User: The target is a bacterial GAF domain-containing protein, and the binder is a nanobody. Residues are numbered sequentially along each chain.
Target sequence: MSIIDDFIGALELGQRSGAMTIEKTMDLILAKARRHTAAEAGSIFIVRPNADEPAELKACSLQNDRIQMNQETFSVPINKTSIAGYVAVTGEVVEVDDLYEISPNMPYSFNRSFDDRAGYRSKSMLAFPLKNYQGQVIGVVQLLNHINGVDELGTPTYEPFPFTFVDDMKSLISVLGAMVERTDLLFEIKKLRKEVEALRGIKA
Starting nanobody: EVKLVESGGGLVQPGGSLRLSCAASGSSISNFFLGWYRQTPGKQRDLVADISPGGITKYGDSVKGRFTISRDNTKNTVYLQMNSLKPEDTAVYYCYGVVLNLAEYWGQGTQVTVSS

Modelled complex:
Amino acid sequence: MSIIDDFIGALELGQRSGAMTIEKTMDLILAKARRHTAAEAGSIFIVRPNADEPAELKACSLQNDRIQMNQETFSVPINKTSIAGYVAVTGEVVEVDDLYEISPNMPYSFNRSFDDRAGYRSKSMLAFPLKNYQGQVIGVVQLLNHINGVDELGTPTYEPFPFTFVDDMKSLISVLGAMVERTDLLFEIKKLRKEVEALRGIKA
Amino acid sequence: EVKLVESGGGLVQPGGSLRLSCAASGSSISNFFLGWYRQTPGKQRDLVADISPGGITKYGDSVKGRFTISRDNTKNTVYLQMNSLKPEDTAVYYCYGVVLNLAEYWGQGTQVTVSS
């Protein structure tokens, strides 16, 4: 079963239950992407504009099998120094075999401060842009720590994500981008209808 | 954008107390490690206190038993209660926050002076 077929099945189940929201759909998509790629962790960020300030990435789904994540969302800056920011600015897929071994020549780097405090080892990463139909980046999906086997103590070992996973994820990432765009467009349509109704009241 | 703003610094006599506050805006802090560093002129910033998203605390050796860090996620604020202050606690105190491996934020700092 293709990853897109698995996703379609999950949507049909959610619609039948009457409980599917965009947030729950993002969680489901991320969980499916992580299962397919054996990623220990992952996140979905959505580009959100600020009125008088630069746009930010808003965390909309966070999953980690080793660290409990709170459900409340947060925002981070968009700039090239982080991998998520780099993907958001450039629209490029980023693959990193070991986040602690990033060449100083790369435009992005990895900040170990969270890992050091949490006692966590971020090693491999695969990051994708979410794009609208015009090719503009509207979000970022990150997959973290590809598990391929266990060590002598039964602890998972982290390996690079195979390059074939980039192709495997293309359809799912495209569908997720379309869903995010659809949700944003529906919101804008509702907003514009309210503005038109107000203007019609003024003309009348 | 996330901003961290410290308050509560000032001049205090040895043996006195101060409570520093760091108010965050622009994002929820519930997934942040939060804390305080301090810096005297000509030295590197030293860890004062750190608190995990789950409330686990960590202190620098020179402040254990005298300082208490706490967080109130509903007010988007982290606090540092400083008791039994000594002249060597004189420094600029910086609030910081770290969220995942995505972002690290620093406040502008607040001066604490302990002088008789």
Every structure and every binding effect discussed here is computed, and none has been tested at the bench.
Round one: does tyrosine 105 to isoleucine, in CDR3, make this nanobody a weaker binder of the target?

Expert: No, a stronger one is predicted, so Ile105 is carried forward in the new incumbent. Tyr105 has only slight contact with the target's Ser75, Val76 and Pro77, and Ile105 has no lasting contact at all. Elsewhere the binder's Glu1 gains Pro77 and Ser28 gains Glu72, while Ser27 and Leu100 both lose Phe74. These small trades don't really explain the gain.

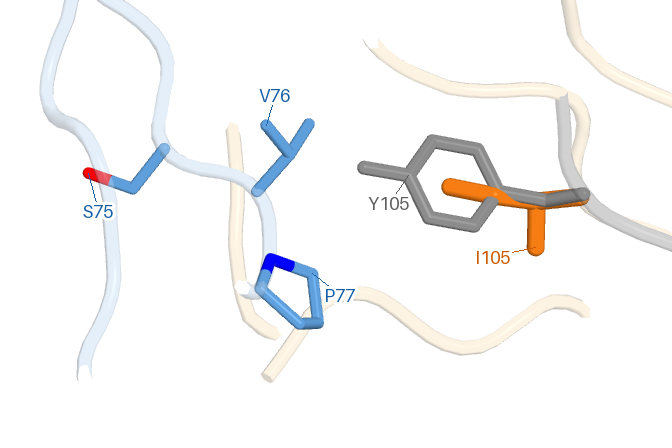
Tyrosine 105 to isoleucine, with the old side chain in gray, the new one in orange and the target's Ser75, Val76 and Pro77 in blue. The close-ups each come from a single predicted structure, whose polar contacts are dashed; a bond that most other predictions lack is treated as absent in the text.

User: Round two has two CDR3 mutations, valine 99 to threonine and leucine 100 to valine. Is it true that they would leave binding unaffected?

Expert: No, binding is predicted to drop sharply, and the incumbent stays. In it, Val99 rests against the target's Phe74, and Leu100 against Phe45 and Phe114. The model finds no reliable placement for the variant, so its new contacts can't be read. A likely reason is that threonine brings a polar group, and valine a shorter side chain, to a greasy aromatic surface. The two mutations can't be told apart here.

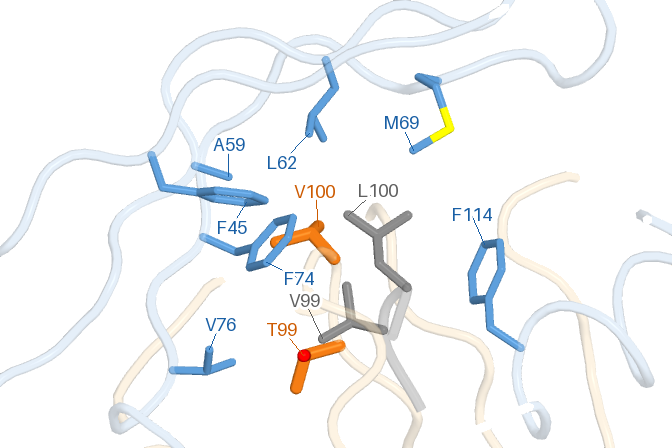
Valine 99 to threonine and leucine 100 to valine, laid onto the earlier design's pose, near the target's Phe45, Ala59, Leu62, Met69, Phe74, Val76 and Phe114.

User: Round three: how do serine 27 to histidine, in CDR1, and asparagine 101 to histidine, in CDR3, change affinity for the target?

Expert: Together they probably lower it, so neither is kept. His27 keeps the side-chain hydrogen bond to the backbone of the target's Ser75 and adds contact with Phe74 and Ser75. His101 stays against Phe110, as Asn101 did. The losses are next door: Ser28 no longer hydrogen-bonds to Glu72, nor Asn31 to that residue's backbone. Perhaps the bulkier histidines shift the loops slightly, but the pair doesn't show which one matters.

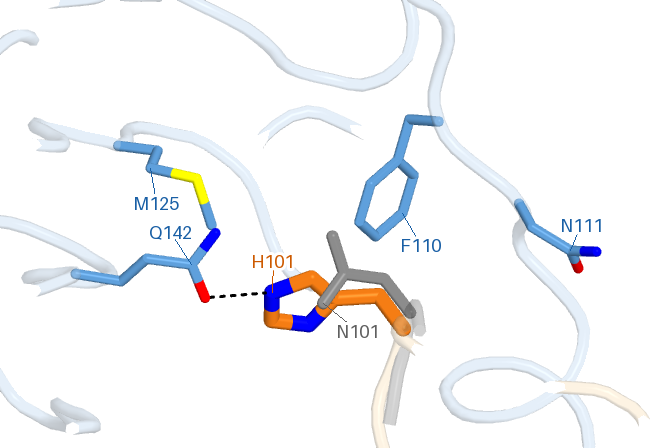
Asparagine 101 to histidine, near the target's Phe110, Asn111, Met125 and Gln142.

User: Round four stays in CDR3. Do leucine 102 to asparagine and alanine 103 to valine make the nanobody a weaker binder?

Expert: Yes, much weaker by prediction, and the incumbent is unchanged. Leu102 sits among the target's Phe45, Phe74 and Val76. Asn102 leaves them for Phe110 and Asn111, where it hydrogen-bonds to the backbone of Asn111. Val103 still touches Val76, as Ala103 did. The likelier cost is the greasy contact given up at position 102, since one new hydrogen bond may not repay it, though the valine isn't cleared.

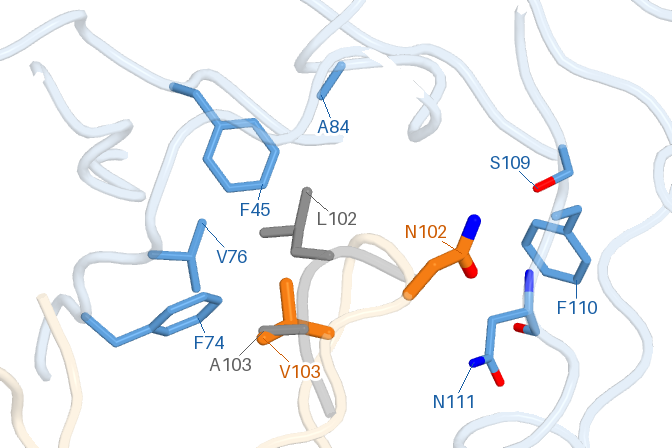
Leucine 102 to asparagine and alanine 103 to valine, near the target's Phe45, Phe74, Val76, Ala84, Ser109, Phe110 and Asn111.

User: Round five: serine 28 to tyrosine and phenylalanine 33 to tyrosine, both in CDR1, plus leucine 100 to valine in CDR3. Is it true that binding would be unaffected?

Expert: No, the model expects it to drop, and all three are set aside. Tyr28 still touches the target's Glu72 but loses serine's hydrogen bond to it. Tyr33 keeps Phe33's contacts with Phe114, Arg117 and Ala118. Val100 has only faint contact with its surroundings, where Leu100 sat firmly against Phe45 and Phe114. The smaller valine probably fills that space less well, but the blame is shared among three mutations.

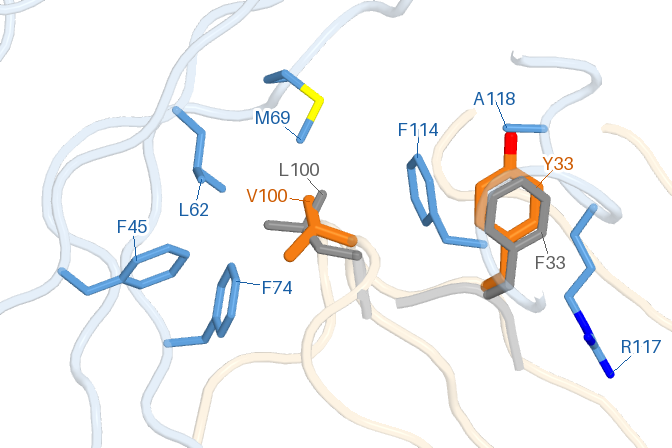
Phenylalanine 33 to tyrosine and leucine 100 to valine, near the target's Phe45, Leu62, Met69, Phe74, Phe114, Arg117 and Ala118.

User: Round six is a single CDR1 mutation. How does phenylalanine 32 to tyrosine change affinity?

Expert: It probably lowers it, so Phe32 stays. Tyr32 remains against the target's Phe74 and even gains a hydrogen bond to the backbone of Ser75. Around it, however, Leu102 loses Phe74, Ala103 loses Val76 and Glu1 loses Pro77. The added hydroxyl may cost more in displaced neighbors than its hydrogen bond returns, though other contacts form too and the balance isn't clear-cut.

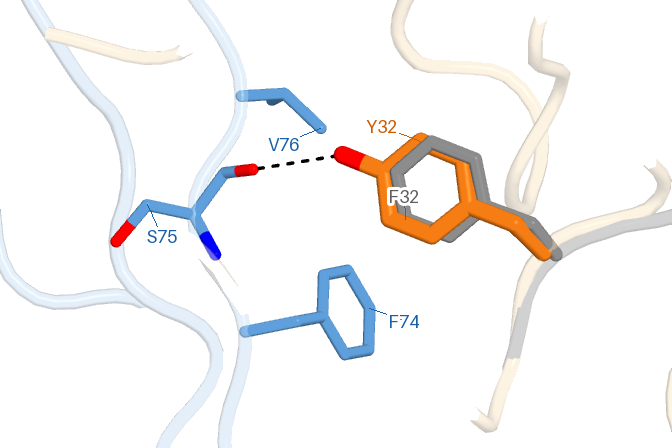
Phenylalanine 32 to tyrosine, near the target's Phe74, Ser75 and Val76.

User: Round seven pairs phenylalanine 33 to proline, in CDR1, with asparagine 101 to leucine, in CDR3. Does that make a weaker binder?

Expert: Yes, far weaker as modeled, and the incumbent holds. Phe33 covers the target's Phe114, Arg117 and Ala118, while Asn101 lies against Phe110. With both replaced, the predicted pose is too uncertain to read. Proline lacks the aromatic ring and stiffens the backbone, which plausibly hurts at position 33, but the leucine's share is unknown.

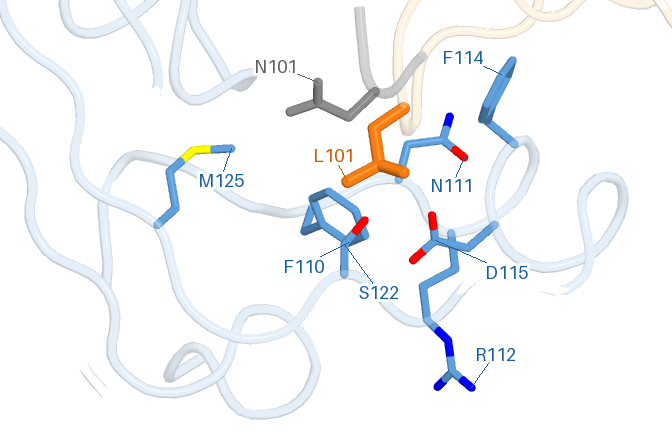
Asparagine 101 to leucine, laid onto the earlier design's pose, near the target's Phe110, Asn111, Arg112, Phe114, Asp115, Ser122 and Met125.

User: Round eight: tyrosine 96 to asparagine and leucine 102 to phenylalanine, both in CDR3. Is it true that they would leave binding unaffected?

Expert: No, binding is predicted to rise. Both are carried forward, joining Ile105 in the new incumbent. Asn96 keeps the hydrogen bond to the target's Arg117 with a smaller side chain. Phe102 holds on to Phe45 and Val76, gives up Phe74, and reaches Ser82 and Ala84. The larger aromatic ring probably covers more of this mostly greasy patch, though the pair doesn't reveal how much each mutation gives.

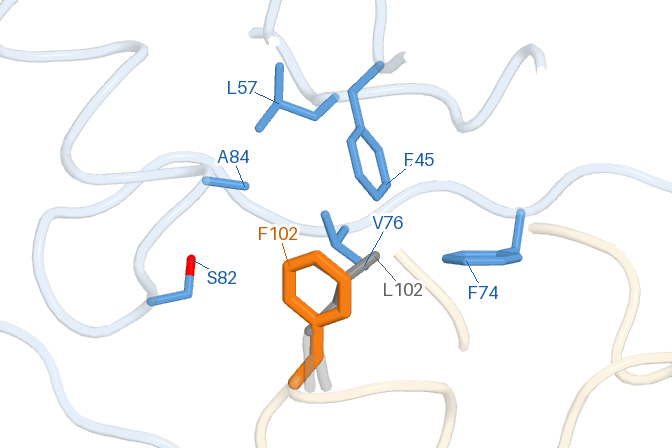
Leucine 102 to phenylalanine, near the target's Phe45, Leu57, Phe74, Val76, Ser82 and Ala84.

User: Round nine: how do serine 30 to threonine and leucine 34 to methionine, in CDR1, and leucine 100 to isoleucine, in CDR3, change affinity?

Expert: As a trio they probably raise it, and all three enter the incumbent. Thr30 keeps its backbone hydrogen bond to the target's Asn70 but loses serine's side-chain bond to Glu72. Met34, like Leu34, has only marginal contact with Arg117. Ile100 stays on Phe114 and swaps Phe74 for Tyr120. Meanwhile Asn101 gains a hydrogen bond to Ser122 and contact with Met125. That better-anchored CDR3 may be the source of the gain, but no single mutation can claim it.

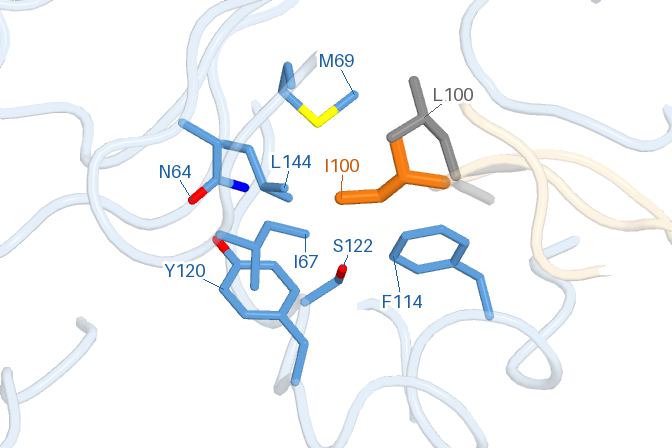
Leucine 100 to isoleucine, near the target's Asn64, Ile67, Met69, Phe114, Tyr120, Ser122 and Leu144.

User: Round ten changes one CDR3 residue. Does phenylalanine 102 to histidine make the nanobody a weaker binder?

Expert: No, predicted binding is about the same, so the incumbent keeps Phe102. His102 still touches the target's Phe45, Val76 and Ser82, and loses only Ala84. Both side chains are flat aromatic rings, which probably explains why the exchange is nearly neutral.

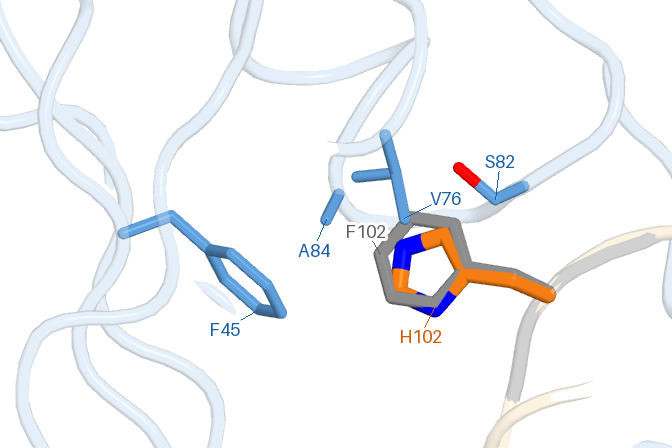
Phenylalanine 102 to histidine, near the target's Phe45, Val76, Ser82 and Ala84.

User: Round eleven: threonine 30 to serine in CDR1, with valine 98 to isoleucine and isoleucine 100 to phenylalanine in CDR3. Is it true that binding would be unaffected?

Expert: No, it is expected to drop, and the incumbent stays. Ser30 regains the hydrogen bond to the target's Glu72, and Ile98 keeps valine's contacts with Ser113, Phe114 and Arg117. Phe100 leaves Tyr120 for Ile67 and Met69, and Asn101 loses both Ser122 and Met125. The bulkier ring at position 100 may be pushing its neighbor out of place, though the three mutations weren't separated.

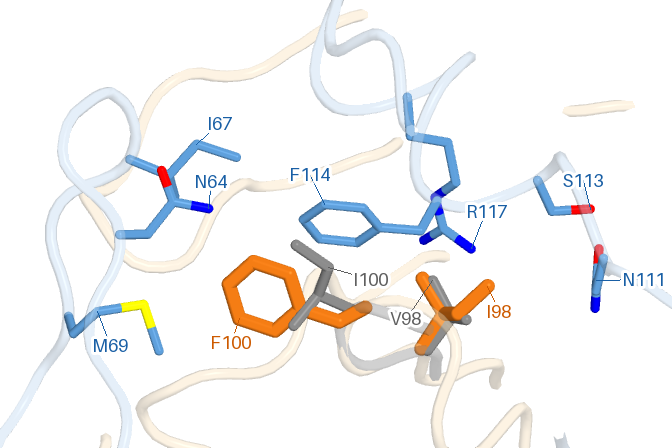
Valine 98 to isoleucine and isoleucine 100 to phenylalanine, near the target's Asn64, Ile67, Met69, Asn111, Ser113, Phe114 and Arg117.

User: Round twelve: how do aspartate 50 to glutamate, in CDR2, and valine 99 to glutamate and asparagine 101 to leucine, in CDR3, change affinity?

Expert: They probably lower it by a wide margin, so none is kept. In the incumbent, Asp50 forms a salt bridge with the target's Arg117, Val99 lies on Phe74, and Asn101 hydrogen-bonds to Ser122 and Gln142. The variant has no dependable pose to compare. Chemically, a charge facing Phe74 and a leucine unable to hydrogen-bond both look unfavorable, but their shares can't be divided.

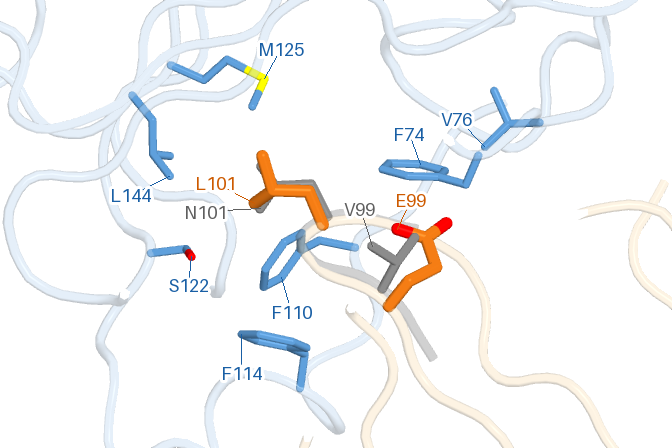
Valine 99 to glutamate and asparagine 101 to leucine, near the target's Phe74, Val76, Phe110, Phe114, Ser122, Met125 and Leu144.

User: Round thirteen: do asparagine 31 to serine in CDR1, aspartate 50 to tryptophan in CDR2 and asparagine 101 to histidine in CDR3 make a weaker binder?

Expert: Yes, a far weaker one is predicted, and the incumbent is untouched. Ser31 keeps contact with the target's Asn70 but loses Met69, Phe74 and its hydrogen bonds to Asn70 and Glu72. Trp50 touches Arg117 without a salt bridge, having no negative charge to offer. His101 keeps Phe110 but loses Met125 and the bonds to Ser122 and Gln142. With so much lost at once, no one mutation can be singled out.

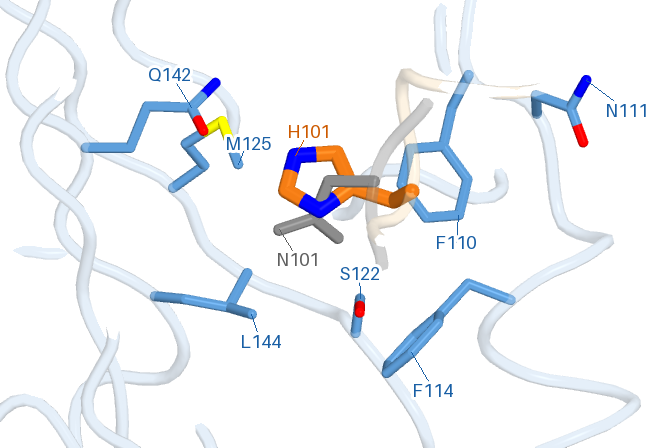
Asparagine 101 to histidine, near the target's Phe110, Asn111, Phe114, Ser122, Met125, Gln142 and Leu144.

User: Round fourteen: glycine 35 to aspartate in CDR1, with asparagine 96 to methionine and phenylalanine 102 to glycine in CDR3. Is it true that binding would be unaffected?

Expert: No, a large drop is predicted, and the incumbent remains. Asp35 does gain a salt bridge with the target's Arg117. But Met96 can't replace asparagine's hydrogen bond to that arginine, and Gly102, with no side chain, abandons Phe45, Val76, Ser82 and Ala84 for a faint touch on Asn111. The emptied patch is a likely contributor, although this trio doesn't prove it.

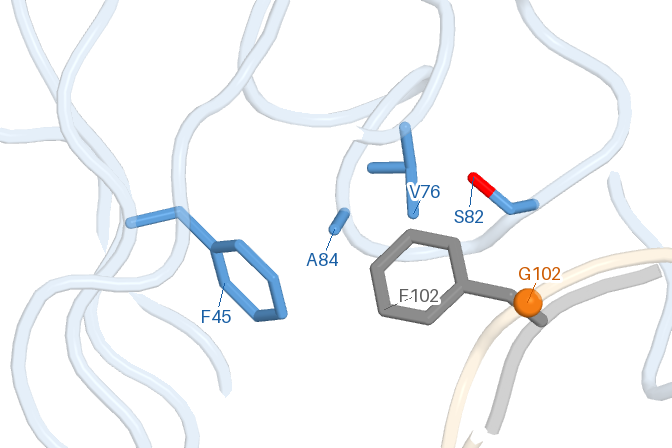
Phenylalanine 102 to glycine, near the target's Phe45, Val76, Ser82 and Ala84.

User: Round fifteen is one CDR3 mutation. How does glutamate 104 to glycine change affinity?

Expert: It probably lowers it greatly, so Glu104 stays. Glu104 forms a salt bridge with the target's Arg117 and a hydrogen bond to Ser113. Gly104 can do neither, and only grazes Asn111. Asn101 also loses Ser122, Met125 and Gln142. Here the mutation stands alone, so the predicted loss is its own, most simply through the missing charge.

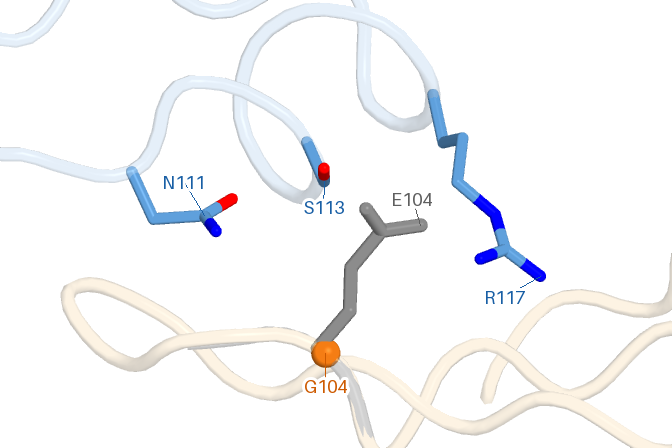
Glutamate 104 to glycine, near the target's Asn111, Ser113 and Arg117.

User: Round sixteen: does valine 99 to serine, in CDR3, make the nanobody a weaker binder?

Expert: Yes, much weaker by prediction, and Val99 is retained. Ser99 still meets the target's Phe74, but nearby Asn31 loses that ring, Ser27 loses Ser75 and Ile100 trades Tyr120 for Met69. A small polar side chain is probably a poor partner for a greasy ring, even where contact survives.

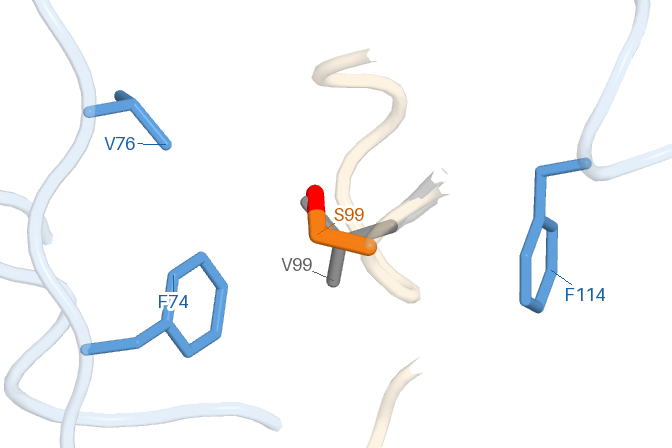
Valine 99 to serine, near the target's Phe74, Val76 and Phe114.

User: Which design is the overall best, then?

Expert: The incumbent from round nine, predicted to bind far more strongly than the start. It carries Thr30, Met34, Asn96, Ile100, Phe102 and Ile105.
Final nanobody: EVKLVESGGGLVQPGGSLRLSCAASGSSITNFFMGWYRQTPGKQRDLVADISPGGITKYGDSVKGRFTISRDNTKNTVYLQMNSLKPEDTAVYYCNGVVINFAEIWGQGTQVTVSS

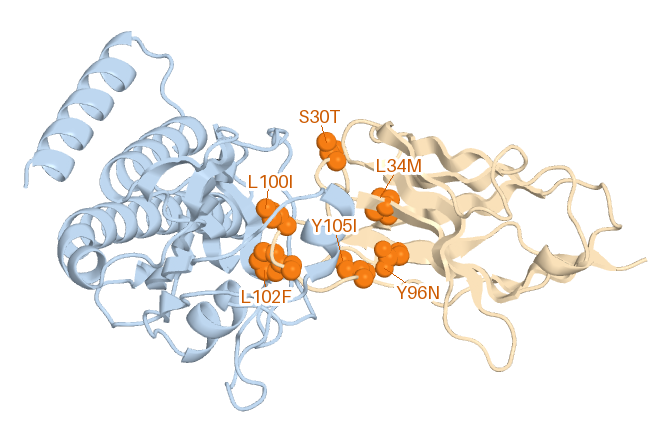
The whole final complex, with the target in pale blue, the nanobody in pale orange and the side chains that differ from the start as orange spheres.

User: What does this target want from a binder?

Expert: The predictions favor a greasy CDR3 with polar anchors around it. Position 99 needs a nonpolar side chain against the target's Phe74: serine alone was costly, and threonine and glutamate fell in combinations. Position 102 wants an aromatic ring over Phe45 and Val76. Phenylalanine and histidine look equivalent, while asparagine and glycine appeared only in much weaker combinations. At position 100, isoleucine belongs to the best design, and sets containing valine or phenylalanine did worse.

For Arg117, keep the negative charge of Glu104, whose loss alone was severe. Asp50 and Asn96 also bind that arginine, though their replacements were tested only in company. Asn101 suits its mixed surroundings of Phe110, Met125, Ser122 and Gln142, and every set replacing it with histidine or leucine lost ground.

In CDR1, keep Phe32, since tyrosine alone was worse, and preferably Phe33 and Asn31, on less certain evidence. Ile105 is favored over tyrosine for reasons the contacts don't reveal. Above all, avoid polar or charged groups facing Phe74, avoid emptying the patch under position 102, and don't count on one new hydrogen bond to repay lost packing.